# Shaping a minibinder against a bacterial DNA methylase

The target is a bacterial DNA methylase, or possibly one domain of it. Its binding site is a largely helical surface that mixes nonpolar and charged side chains.

Target sequence: MRRTAHHALLREAKDRWYVPDPNKAGDLEKLRERSLFKEFEEYWISSQKRLKVFRLEAVRIGFKKAWQERDYATIITVARKVPENVLQEDPKLLMWYDQAVTRMGGE

Starting minibinder, 81 residues: NPEPELSPEQQAEKQARFQRYARVLIKAEVRRGKTAEEILAQARALLDALFDGHPRQAARYHALSVPRLRALIAAERRRLQ

Here is the predicted structure of the unmutated complex.
């Protein structure tokens, strides 16, 4: 939840005793994961055959969540946009992709 | 009441897949300077995911695999020297 400077002043007026701590590990980690997952969703909807710019960490977060939700089609879709060497050289991405392909084959 | 064990065919399939993933893991993490203990912990996480629903079998196979995993880690370290 990020607000323009205008909205930040309004929130500050309501919560003036409440100073955000950017080093609160739990809150910052959740915000970071949400941002990374939003970036993963952009890779999924992208019309690019190969992603020109991507963050491996966003791919990892997205694959993990899609795997937990049994969304194998999303894993396969994004994996095919990622360079083959990146996919083959990352053990978790490789496992999730390999298993997603197996599950989509009906086995 | 333990969960029914995987069939021998299912176990062999998961073990073969684990061996493939573990080789990729060891190559990547030795290059990054990870300790054997860190790599073994990551290998355990791969087994837990692969043997989802069969935690006792994952733990048993991990324990049986530790000596070989350590040997593969040591071999990869020598190869990179």
């Amino acid at each position: 939840m990020r607000r323009t400077a205008h909205h930040a002043l309004l929130r500050e007026a309501k919560d003036r005793w409440y100073v955000p701590d950017p080093n609160k590990a739990g809150d910052l980690e959740k915000l970071r994961e949400r941002s990374l997952f939003k970036e993963f969703e952009e890779y999924w909807i992208s019309s690019q055959k190969r992603l020109k710019v991507f963050r491996l960490e966003a791919v990892r977060i997205g694959f993990k969540k899609a795997w937990q939700e049994r969304d194998y089609a999303t894993i396969i879709t994004v994996a095919r946009k990622v360079p083959e060497n990146v996919l083959q050289e990352d053990p978790k991405l490789l496992m999730w992709y390999d298993q997603a392909v197996t599950r989509m084959g009906g086995e | 009441n333990p969960e029914p064990e995987l069939s021998p065919e299912q176990q062999a399939e998961k073990q073969a897949r684990f061996q493939r993933y573990a080789r990729v893991l060891i190559k990547a993490e030795v290059r990054r300077g990870k300790t054997a203990e860190e790599i073994l912990a990551q290998a355990r996480a791969l087994l837990d995911a692969l043997f989802d629903g069969h935690p006792r079998q994952a733990a048993r196979y991990h324990a049986l695999s530790v000596p070989r995993l350590r040997a593969l880690i040591a071999a990869e370290r020598r190869r990179l020297q």

All structures and binding effects here come from computation, not from measurement.

In the starting design, the binder's first helix lays Y21 against target L94, M95 and D98, with hydrogen bonds to D98 and Q99. Binder R17 and R20 form salt bridges with target D98, while binder V24 and L25 cover target P91. From the second helix, L46 and A49 touch target M95. Each variant is compared with the parent sequence, meaning the best design up to that point.

## 1. Glutamate at position 45

What happens when the binder's second helix takes the mutation A to E at position 45?

Result: Predicted binding is improved. Alanine has no lasting contact with the target, whereas the longer, negatively charged glutamate forms a salt bridge with target K92. That pairing probably explains the gain, and this variant becomes the parent sequence.

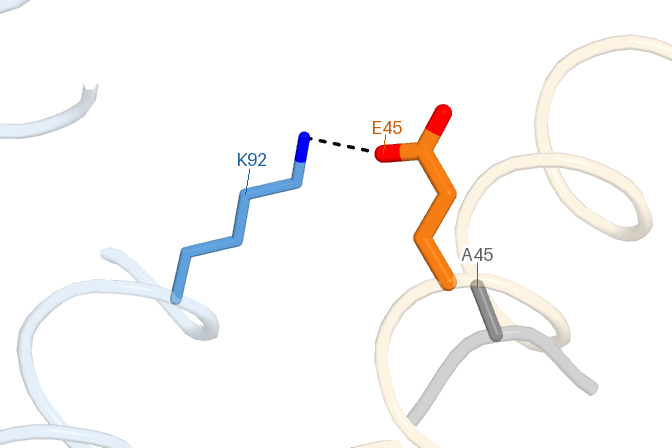
A to E at position 45 near target K92, with the old side chain in gray, the new one in orange and target residues in blue. The close-ups each come from a single predicted structure, whose polar contacts are dashed; the description keeps to bonds found in a majority of the models.

## 2. Tyrosine at position 24

How does the first helix respond to V to Y at position 24?

Result: Predicted binding is greatly reduced. Valine rests against target E89 and P91, but with tyrosine the binder cannot be placed reliably. The ring may be too large for this space, and V24 stays.

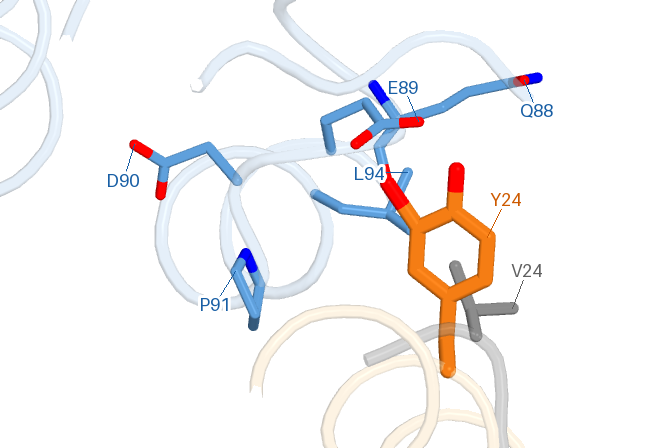
V to Y at position 24, beside target E89, P91 and L94.

## 3. Leucine at position 21

What follows from Y to L at position 21, also in the first helix?

Result: The mutation sharply reduces predicted binding. Tyrosine combines a broad surface against target L94 and M95 with hydrogen bonds to D98 and Q99. Leucine has neither ring nor hydroxyl, which may be why no dependable complex emerges. The parent sequence keeps Y21.

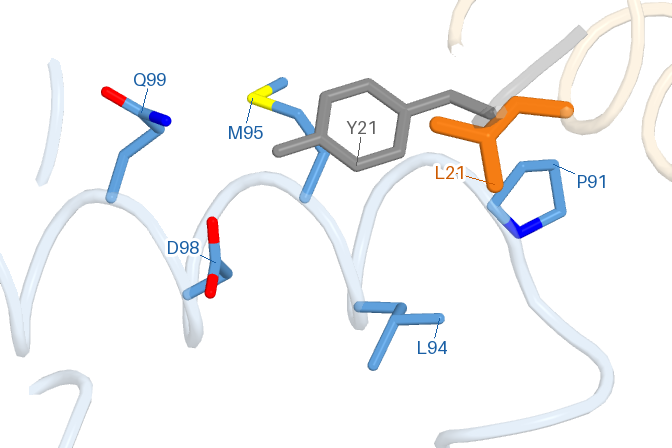
Y to L at position 21, with target L94, M95, D98 and Q99.

## 4. Asparagine at position 45

What does a neutral amide do, with E to N at position 45?

Result: Predicted binding is strongly reduced, so E45 remains. Asparagine cannot form the salt bridge with target K92, and the binder's placement becomes uncertain. The missing charge is probably only part of the reason, since the starting alanine also lacks it.

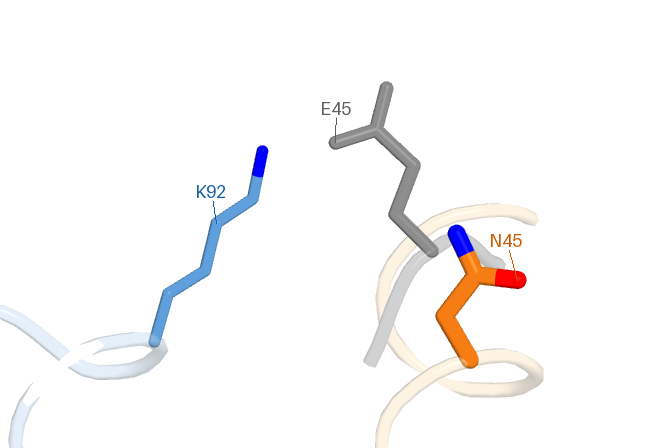
E to N at position 45, near target K92.

## 5. Isoleucine at position 49

How does a larger nonpolar side chain fare in the second helix, with A to I at position 49?

Result: This variant has reduced predicted binding and is set aside. Alanine touches target M95, while isoleucine yields no trustworthy arrangement to inspect. Its branch next to the backbone may fit poorly here.

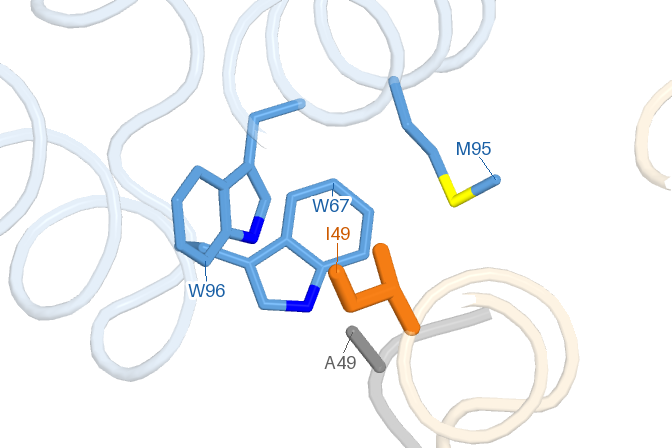
A to I at position 49, with target W67, M95 and W96.

## 6. Phenylalanine at position 21

What is the effect of Y to F at position 21, which keeps the ring and removes the hydroxyl?

Result: Predicted binding is greatly reduced, and Y21 is retained. Phenylalanine cannot make tyrosine's side-chain hydrogen bonds to target D98 and Q99, and the binder finds no convincing position. Because only the hydroxyl differs, this polar group appears to matter in its own right.

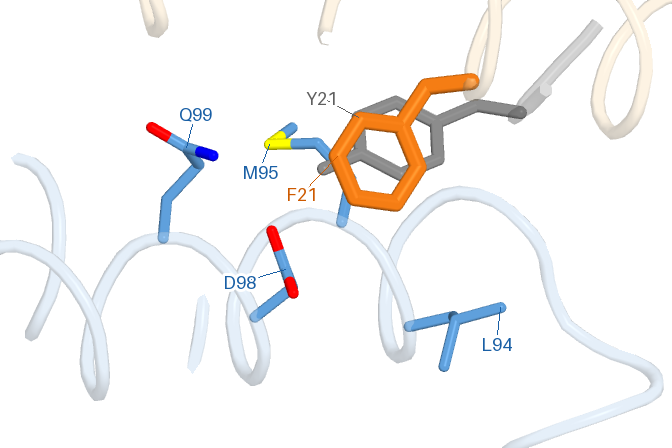
Y to F at position 21, among target L94, M95, D98 and Q99.

## 7. Tyrosine at position 49

How does an aromatic ring fare in the second helix, with A to Y at position 49?

Result: Predicted binding is greatly improved. Where alanine reaches only target M95, tyrosine lies against W67, M95 and W96, and binder R20 also gains contact with target L94. A flat ring that branches farther from the backbone may reach the tryptophans in a way isoleucine cannot. Y49 joins E45 in the parent sequence.

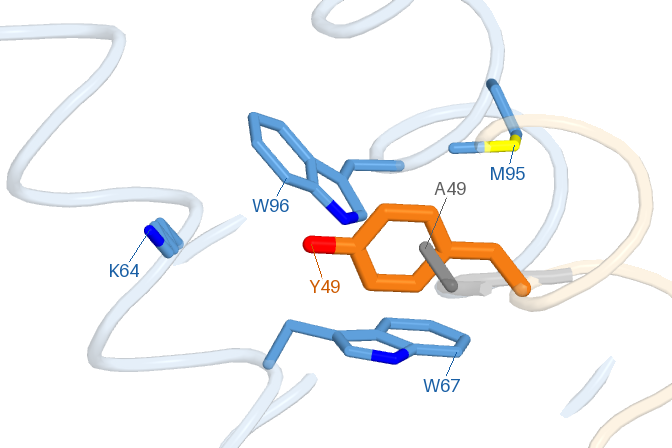
A to Y at position 49, with target K64, W67, M95 and W96.

## 8. Aspartate at position 45

What comes of shortening the acidic side chain, with E to D at position 45?

Result: Predicted binding is sharply reduced, and glutamate stays. Both acids touch target K92 and form a salt bridge with it. Elsewhere, binder R20 loses target L94, while binder L50 gains target M95. These shifts do not readily explain so large a drop, though aspartate's shorter reach and poorer fit to helices could contribute.

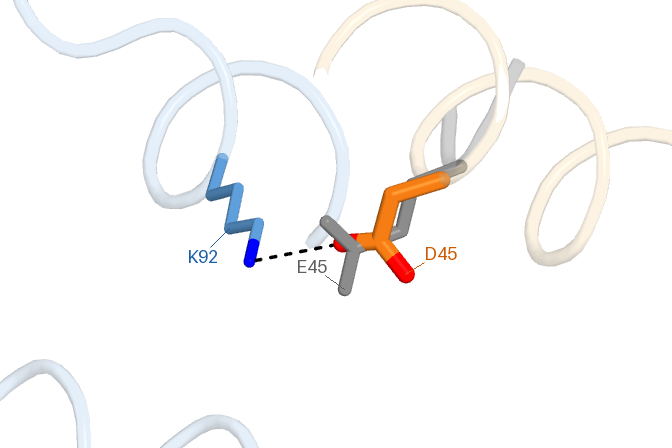
E to D at position 45, next to target K92.

## 9. Valine at position 50

What does L to V at position 50 do in the second helix?

Result: The mutation improves predicted binding. Leucine leans on target Q99, whereas valine meets target M95, plausibly a better partner for a nonpolar group. Binder Y21 also trades its hydrogen bond to target Q99 for packing against it, so that particular bond seems dispensable. V50 is carried forward with E45 and Y49.

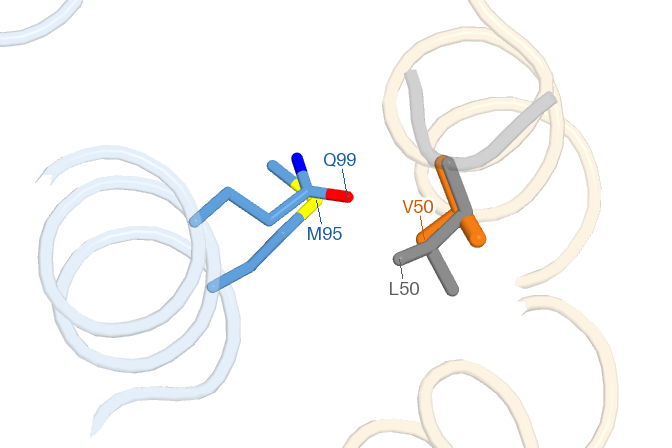
L to V at position 50, with target M95 and Q99.

## 10. Serine at position 52

How does the design respond to D to S at position 52, in a binder loop?

Result: Predicted binding is reduced. Aspartate forms salt bridges with target R70 and R103, while neutral serine makes no persistent contact. Packing also disappears between binder Y21 and target Q99, and between binder V50 and target M95. The acid probably helps hold this edge of the interface, and D52 is kept.

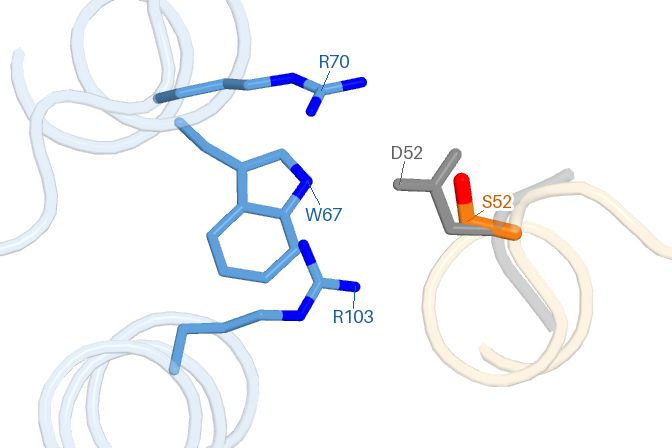
D to S at position 52, near target W67, R70 and R103.

## 11. Leucine at position 17

What happens with R to L at position 17, in the first helix?

Result: This variant's predicted binding is greatly reduced. Arginine pairs with the charge of target D98 and both touches and hydrogen-bonds to T102. Leucine only grazes D98 and Q99, and binder Y21 and V50 lose their packing on target Q99 and M95, respectively. This polar patch seems to need arginine's reach and charge, so R17 remains.

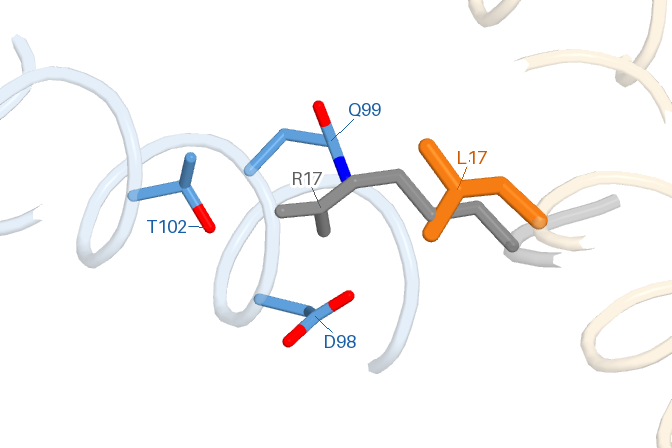
R to L at position 17, with target D98, Q99 and T102.

## 12. Glutamine at position 72

What follows from L to Q at position 72, in the third helix?

Result: Predicted binding is essentially unchanged. Neither side chain engages the target consistently, which probably explains the tolerance. The parent sequence keeps L72.

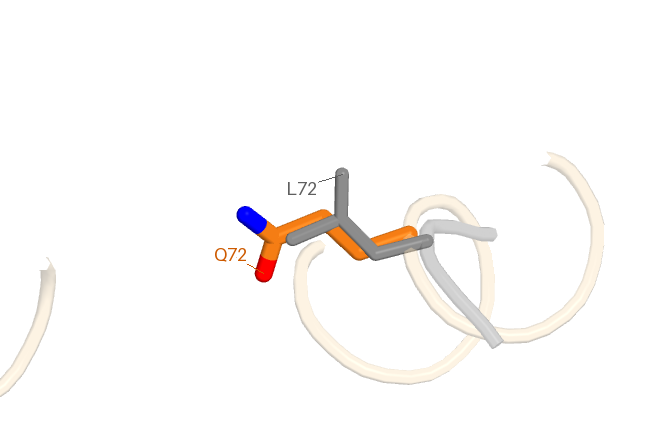
L to Q at position 72, with no target residue near enough to show.

## 13. Glutamate at position 52

What comes of lengthening the loop's acidic side chain, with D to E at position 52?

Result: There is little change in predicted binding, and D52 stays. Glutamate preserves the salt bridges with target R70 and R103, although binder Y21 loses its packing against target Q99. Taken with the serine variant, this suggests that charge matters more than length here.

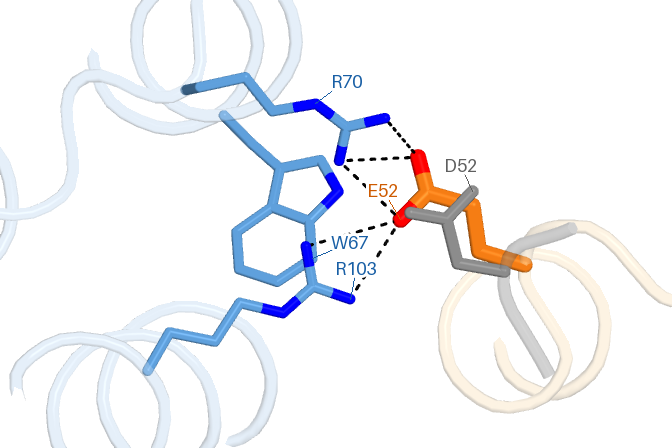
D to E at position 52, beside target W67, R70 and R103.

## 14. Asparagine at position 49

How does a small polar side chain fare, with Y to N at position 49?

Result: Predicted binding stays about the same. Asparagine gives up target W96 but still touches W67 and M95, and it adds a hydrogen bond to Q99 that may compensate. A ring is evidently optional, and reaching target W67 may be the advantage both residues have over alanine. Y49 remains in the parent sequence.

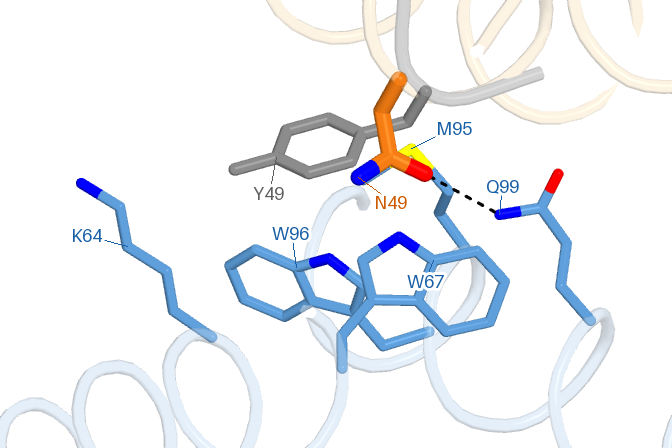
Y to N at position 49, with target W67, M95, W96 and Q99.

## 15. Leucine at position 24

What is the effect of one more carbon, with V to L at position 24?

Result: Predicted binding is strongly reduced, so V24 is retained. Leucine still meets target E89 and P91, but binder R17 and R20 lose their salt bridges with target D98, and R17 no longer rests on target T102. New hydrogen bonds to target Q99, from binder R17 and the backbone of Y49, apparently do not compensate. As with tyrosine at this position, extra bulk may displace the first helix.

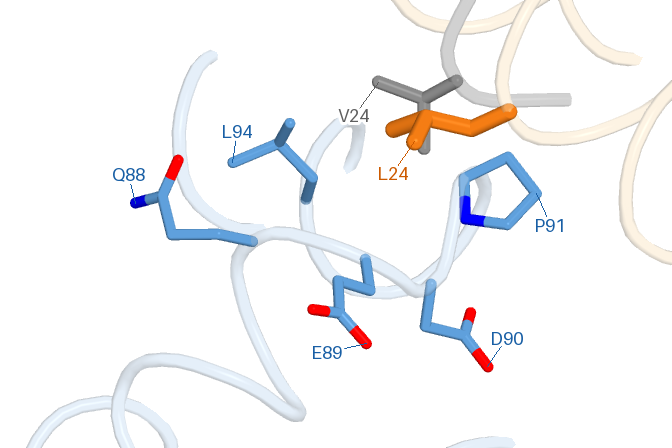
V to L at position 24, near target E89, P91 and L94.

## 16. Tyrosine at position 45

What does an aromatic side chain do, with E to Y at position 45?

Result: The mutation greatly reduces predicted binding. The salt bridge with target K92 is gone and the binder sits differently, with Y45 against target L31, R32, S35 and L36 and hydrogen-bonded to E57. These contacts belong to another arrangement and do not add to the original interface. E45 is kept.

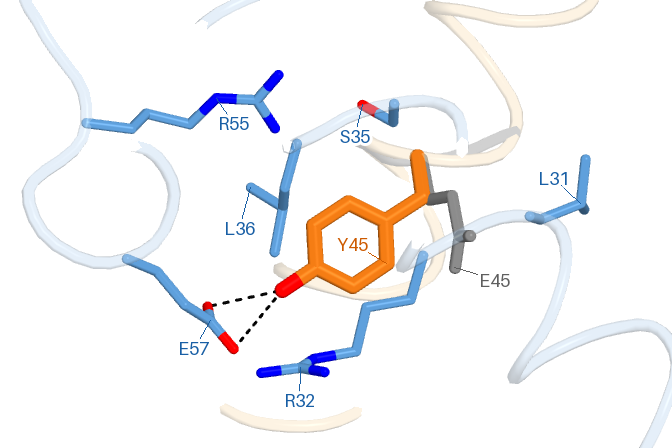
E to Y at position 45, with the old binder overlaid on the new pose near target L31, R32, S35, L36 and E57.

## The final design and the target's preferences

The best design is variant 9, which combines A to E at position 45, A to Y at position 49 and L to V at position 50. Its predicted binding is greatly improved over the start, and its interface is modelled with confidence.

Final sequence: NPEPELSPEQQAEKQARFQRYARVLIKAEVRRGKTAEEILAQARELLDYVFDGHPRQAARYHALSVPRLRALIAAERRRLQ

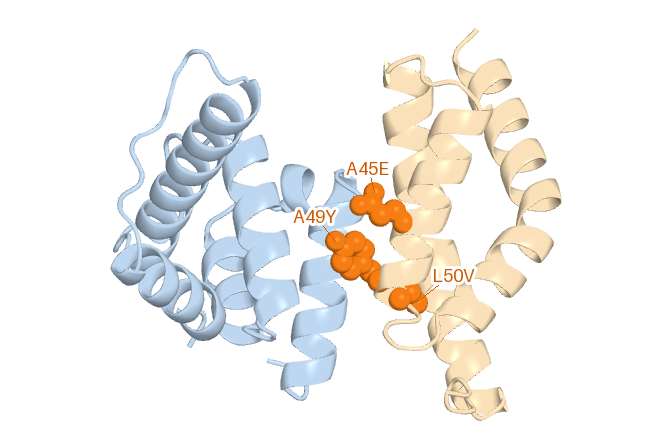
The whole final complex, with the target in pale blue, the binder in pale orange and side chains that differ from the start as orange spheres.

The predictions favor a binder that covers the nonpolar surface around target P91 and M95, using Y21, V24, L25, L46, Y49 and V50. Binder position 21 calls for tyrosine, with its hydrogen bond to target D98, and valine is preferred over leucine at both 24 and 50. Position 49 accepts tyrosine or asparagine, each reaching target W67 and M95.

Around that center, the predictions favor complementary charges: binder R17 and R20 facing target D98, glutamate at 45 facing target K92, and either acid at 52 facing target R70 and R103. The roles of binder R20, L25 and L46 rest on modelled contacts alone, since no variant changes them.

The mutations to avoid, by these predictions, are leucine at 17, loss of the hydroxyl at 21, added bulk at 24, isoleucine at 49 and loss of the charge at 52. At position 45, every alternative tried falls short of glutamate, including the equally charged aspartate.